Engineer: The target is a lipoyl-binding domain-containing protein from unclassified Chloroflexota, possibly just one domain of it: MPSNGHTFFPTELYYDSATHVWVRHEGNTVTIGLDALGLESLGDMAYLSLQAVGFPAQRGESVGTVEAAKMVGDLIAPVSGAITTRNEEVLRDPGLINRDPYGEGWILQITASHWERESAELVHGAGLKAWADSEIERYRSQGWIE

The starting design is a 71-residue minibinder: SEEEREVIVNKLRLIAFMLPAAVENAMEAAERGEPLEEALERHLREALENIEEAKEQMLREIERIRERLRQ

How does it sit?

Analyst: All structures and binding outcomes here are computed, not measured. The binder's first helix lays Leu14 and Phe17 across the target's strands, then runs past target Ser113 and His114 to reach Glu116 and Arg117. Its second helix meets the target's loop at Gly27 and Asn28.

Engineer: What does Glu28Asp + His43Gln do? Binder Glu28 touches target His114, Glu116 and Arg117, while binder His43 hydrogen-bonds to target Asn28.

Analyst: This variant outperforms the start in silico and becomes the working design. Asp28 keeps the His114 hydrogen bond and Arg117 salt bridge, and Gln43 still bonds to Asn28. The shorter acid leaves Glu116, perhaps easing repulsion, but neither mutation can be credited alone.

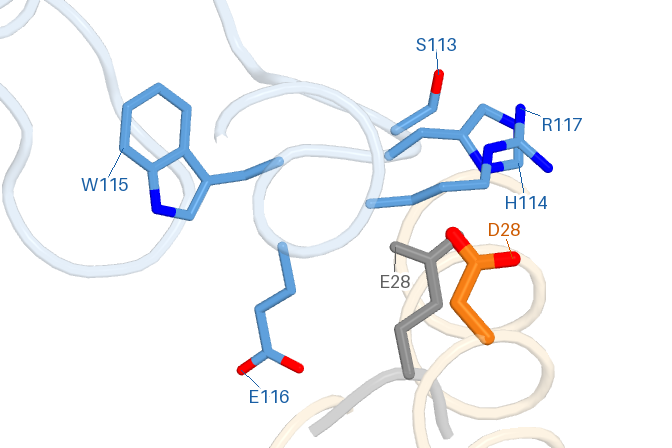
Glu28Asp near target Ser113 through Arg117, with the old side chain gray, the new one orange and the target's residues blue. Here and below, any dashes link polar atoms that lie close in one sampled model; the text follows the consensus of the predictions, so the two can differ.

Engineer: And Pro20Gly + Lys55Arg? Neither binder residue has a lasting contact with the target.

Analyst: The pair outperforms the working design in silico, so both mutations carry forward. Neither new residue engages the target, though binder Phe17 regains a Ser113 contact lost in the previous variant. Removing proline might relax the first helix, but the contacts don't settle the cause.

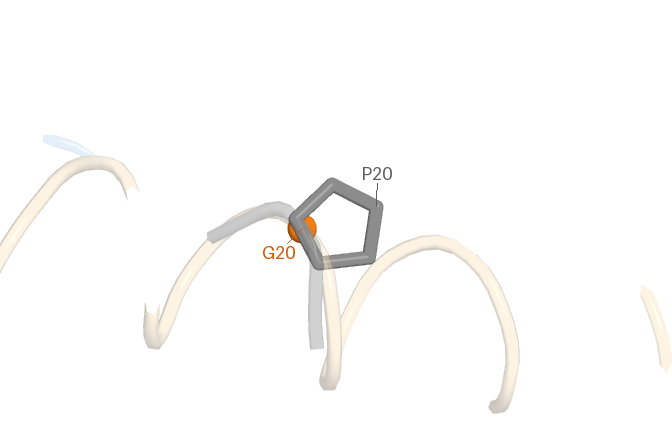
Pro20Gly, with no target residue close enough to draw.

Engineer: Binder Leu14 rests against target Thr84. What about Leu14Tyr?

Analyst: It underperforms badly in silico and is dropped. The prediction finds no reliable placement for the binder, possibly because the ring is too bulky for leucine's spot on the strand.

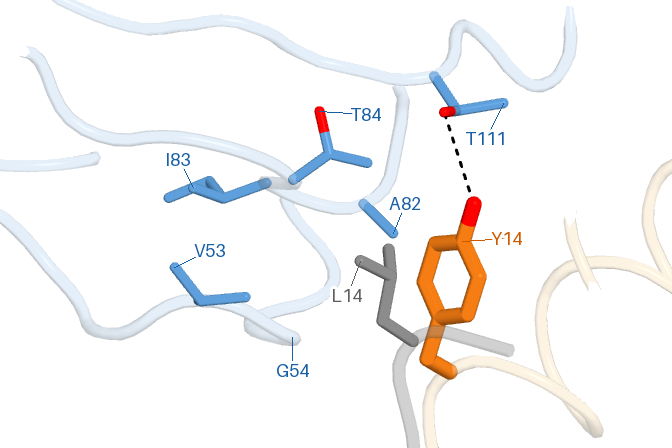
Leu14Tyr beside target Val53, Ala82, Thr84 and Thr111.

Engineer: How about Ala21Met + Glu46Gln? Binder Ala21 touches target Ser113, and binder Glu46 lies against target Gly27 and hydrogen-bonds to Asn28.

Analyst: In silico this falls far below the working design, which stays. The binding arrangement becomes uncertain. Methionine could crowd Ser113, or the amide could bond less well to the loop than the acid does.

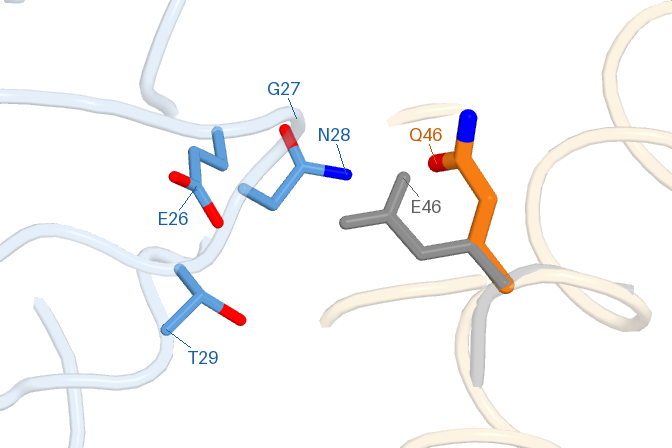
Glu46Gln, laid onto the earlier pose, near target Glu26 through Thr29.

Engineer: What if Glu46Tyr alone changes that contact with target Gly27 and Asn28?

Analyst: The variant underperforms by a wide margin in silico and is set aside. Tyr46 touches Gly27 but loses the Asn28 hydrogen bonds. Binder Glu24 and Asn25 also lose Ser113, and binder Glu34 comes near the like-charged target Glu116. The acid's bonds to the loop probably help position the whole binder.

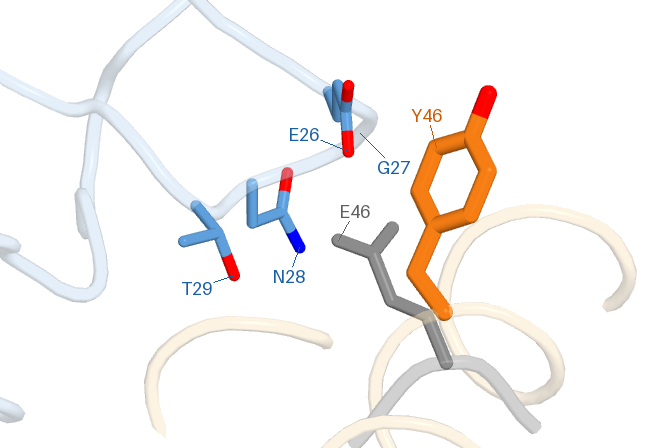
Glu46Tyr near target Glu26 through Thr29.

Engineer: Consider Phe17Tyr + Asn25Lys. Binder Phe17 covers target Gly81, Ala82, Thr111 and Ser113, and binder Asn25 bonds to the target backbone at Ala112 and His114.

Analyst: They underperform heavily in silico, so neither stays. No dependable complex emerges. The added hydroxyl may lack room, or lysine may be unable to replace a short amide's backbone bonds.

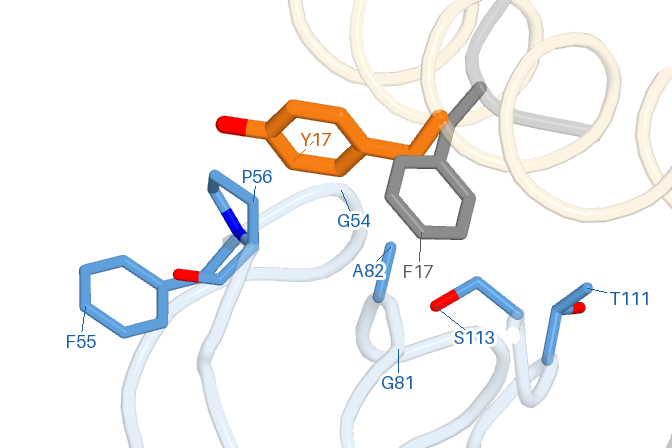
Phe17Tyr, laid onto the earlier pose, near target Gly81, Ala82, Thr111 and Ser113.

Engineer: And Phe17Arg + Glu24Gln? That changes the same ring, along with the binder acid lying against target Ser113 and His114.

Analyst: The result is a large drop in silico, and the working design is unchanged. The binder's position is unresolved. Arginine would bring charge to a patch that a nonpolar ring covers, although Gln24 may contribute too.

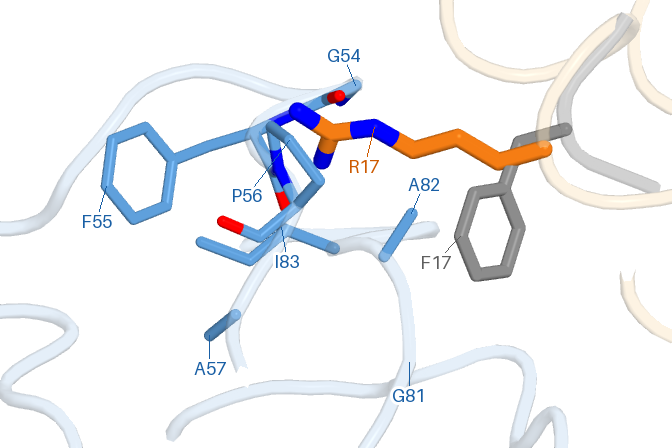
Phe17Arg, laid onto the earlier pose, near target Gly54, Pro56, Gly81 and Ala82.

Engineer: What comes of Leu14Gln + Gln43Tyr, where the binder meets target Thr84 and Asn28 respectively?

Analyst: This pair greatly underperforms in silico and is discarded. With no trustworthy placement to inspect, I can only suggest that losing leucine's nonpolar surface, the amide's hydrogen bond, or both is costly.

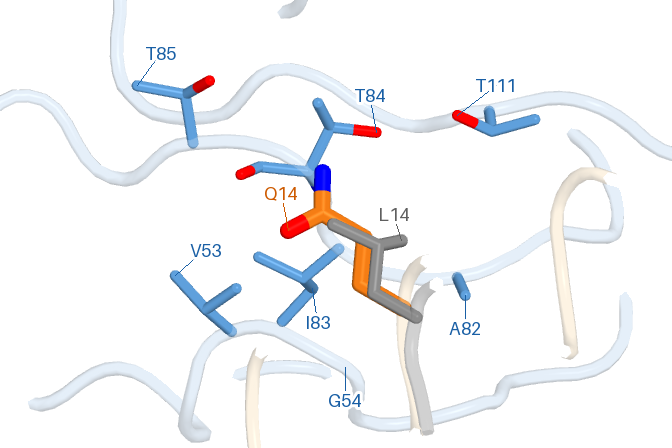
Leu14Gln, laid onto the earlier pose, near target Val53, Ala82, Thr84 and Thr111.

Engineer: Take Glu24Ile + Asp28Tyr. Both binder acids contact target His114, and Asp28 also pairs with Arg117.

Analyst: The working design far outperforms this variant in silico and remains. The docking is uncertain. Tyrosine cannot form the salt bridge and isoleucine offers a polar surface no hydrogen bonds, so either could matter.

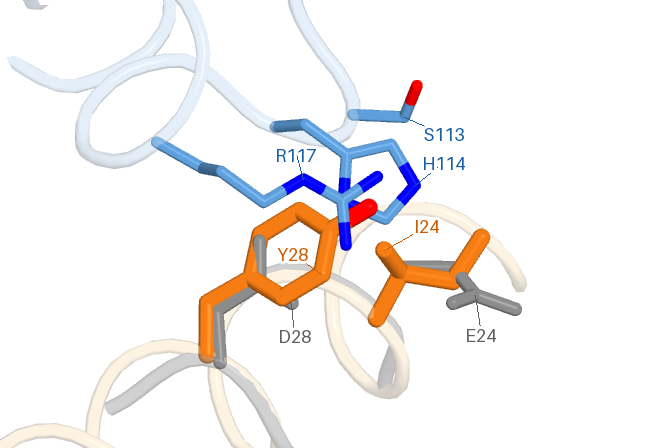
Asp28Tyr and Glu24Ile, laid onto the earlier pose, near target Ser113, His114 and Arg117.

Engineer: What about Leu14Tyr + Phe17Tyr, replacing the binder residues over target Thr84 and the Gly81 patch together?

Analyst: It underperforms severely in silico, has no credible placement and is not kept. Leu14Tyr does that by itself, so this says little about Tyr17 except that it offers no rescue.

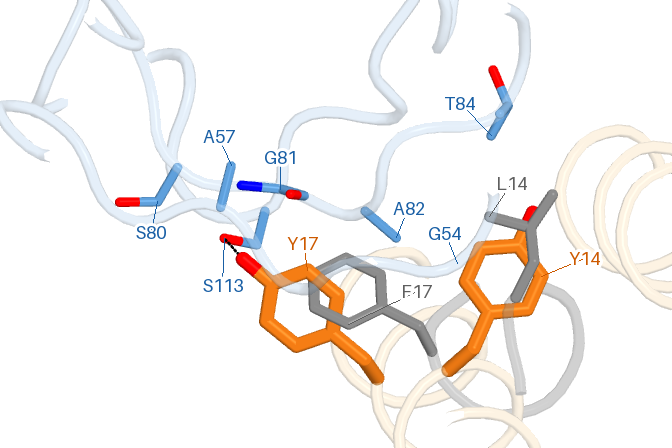
Phe17Tyr and Leu14Tyr near target Gly81, Ala82, Thr84 and Ser113.

Engineer: And Phe17Ser + Gln43Met? The binder's ring spans target Gly81 to Ser113, and its amide bonds to target Asn28.

Analyst: Both are dropped, as the variant substantially underperforms in silico without a well-defined complex. Serine would leave much of the patch uncovered, and methionine is a poor hydrogen-bond partner. Their effects can't be separated.

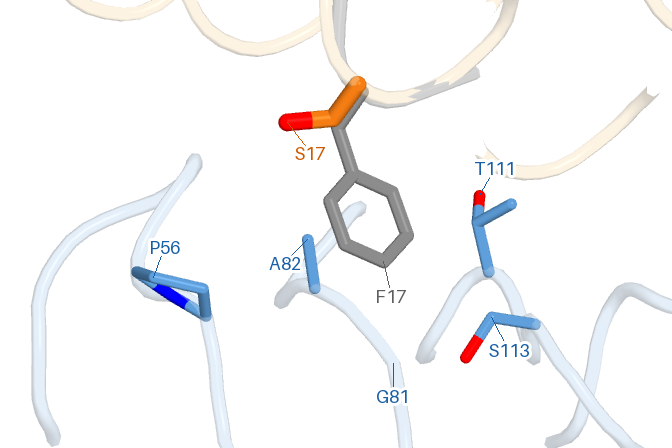
Phe17Ser, laid onto the earlier pose, near target Gly81, Ala82, Thr111 and Ser113.

Engineer: How does Glu24Arg + Glu46Gln fare? Those binder acids sit by target His114 and Asn28 respectively.

Analyst: Far worse in silico, so the working design holds. The prediction cannot place the binder with confidence. Positive charge near His114 and Arg117 may be unfavorable, or neutralizing Glu46 may loosen the loop contact.

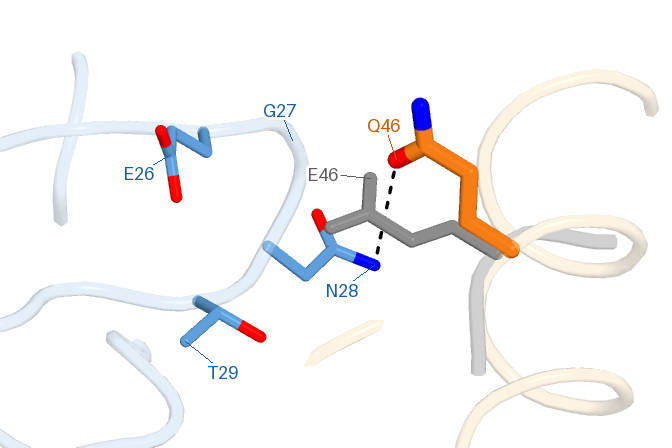
Glu46Gln beside target Glu26 through Thr29.

Engineer: What about Ala21His + Glu46Ser, at the binder's contacts with target Ser113 and the Asn28 loop?

Analyst: In silico it underperforms sharply and is left behind. The placement is unreliable. Histidine may be too large for alanine's space, and serine too short to reach the loop. Since both Ala21 mutations come with a Glu46 change, the case for alanine is tentative.

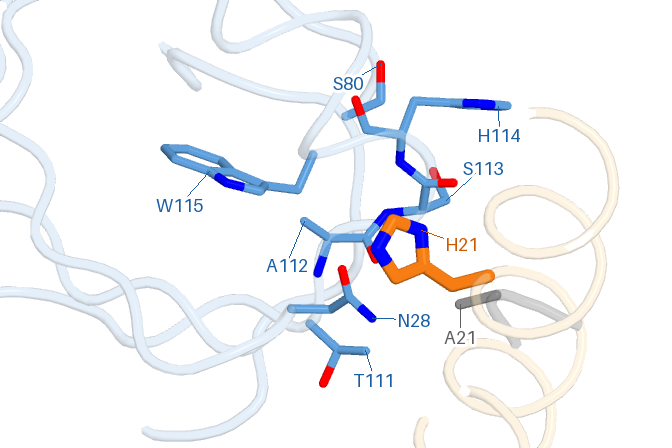
Ala21His, laid onto the earlier pose, near target Thr111 through Trp115.

Engineer: Suppose Leu14Ser alone changes the binder residue against target Thr84?

Analyst: That variant markedly underperforms in silico, and leucine stays. Ser14 still touches Thr84, but binder Phe17 trades Gly81 and Ser113 for Gly54, and binder Ala21 loses Ser113. New hydrogen bonds from binder Asn25 and Gln43 don't compensate. Together with the tyrosine and glutamine variants, this suggests that a medium-sized nonpolar side chain seats the helix best.

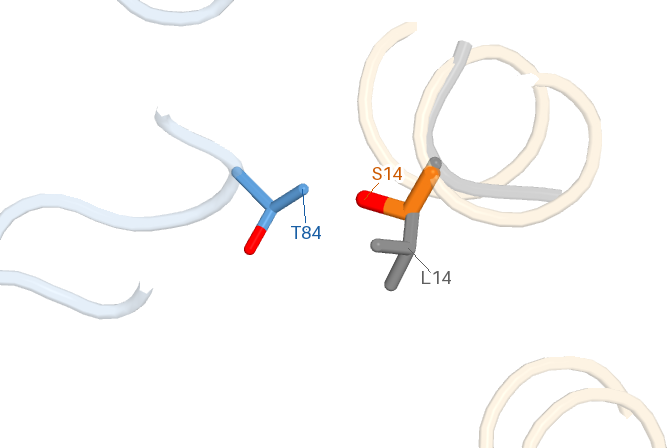
Leu14Ser at target Thr84, with the old binder laid onto the new pose.

Engineer: Binder Lys11 only grazes target Val53 and Thr84. What does Lys11His do?

Analyst: It outperforms the working design in silico and takes its place. His11 settles against Val53, and binder Gln57 gains hydrogen bonds to target Thr85 and the Thr84 backbone. A compact ring probably suits valine's nonpolar surface better than a flexible, charged chain.

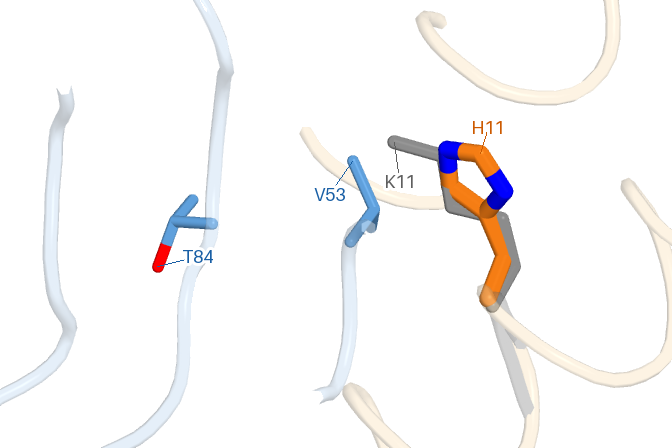
Lys11His near target Val53 and Thr84.

Engineer: And Met18Ile? Binder Met18 lies against target Thr111.

Analyst: It roughly matches the working design in silico, so methionine is retained. Ile18 keeps the Thr111 contact, and binder Phe17 additionally touches target Pro56. Either nonpolar side chain seems adequate here.

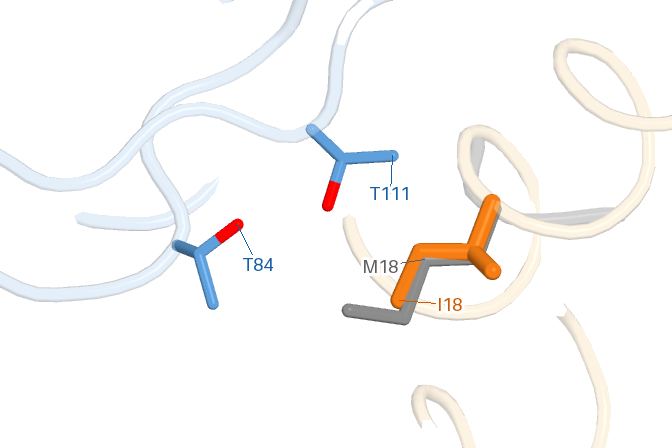
Met18Ile near target Thr84 and Thr111.

Engineer: Which design is best overall?

Analyst: The one with Lys11His + Pro20Gly + Glu28Asp + His43Gln + Lys55Arg, which far outperforms the start in silico and has a confidently predicted interface: SEEEREVIVNHLRLIAFMLGAAVENAMDAAERGEPLEEALERQLREALENIEEAREQMLREIERIRERLRQ

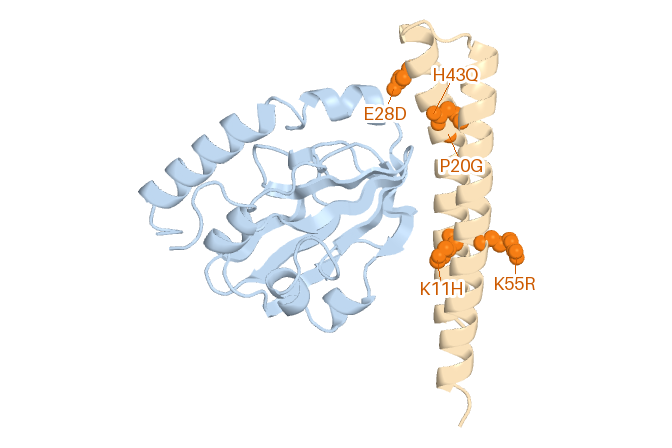
The whole final complex, with the target pale blue, the binder pale orange and side chains that differ from the start as orange spheres.

Engineer: So what does this target want from a binder?

Analyst: Over the target's strands, the predictions favor His11 against Val53, Leu14 against Thr84, Phe17 across the Gly81 patch, and methionine or isoleucine at binder position 18 against Thr111.

Around that, they favor polar partners. Binder Glu46 and Gln43 bond to target Asn28, binder Asn25 to the Ala112 backbone, and binder Gln57 to Thr84 and Thr85. Binder Asp28 pairs with target Arg117, and binder Arg32 with target Glu116.

The clearest things to avoid are tyrosine or serine at binder position 14 and tyrosine at 46. The predictions also lean against enlarging Ala21 or replacing Phe17, Glu24, Asn25, Asp28 or Gln43 with the residues tried, though that evidence comes only from paired mutations.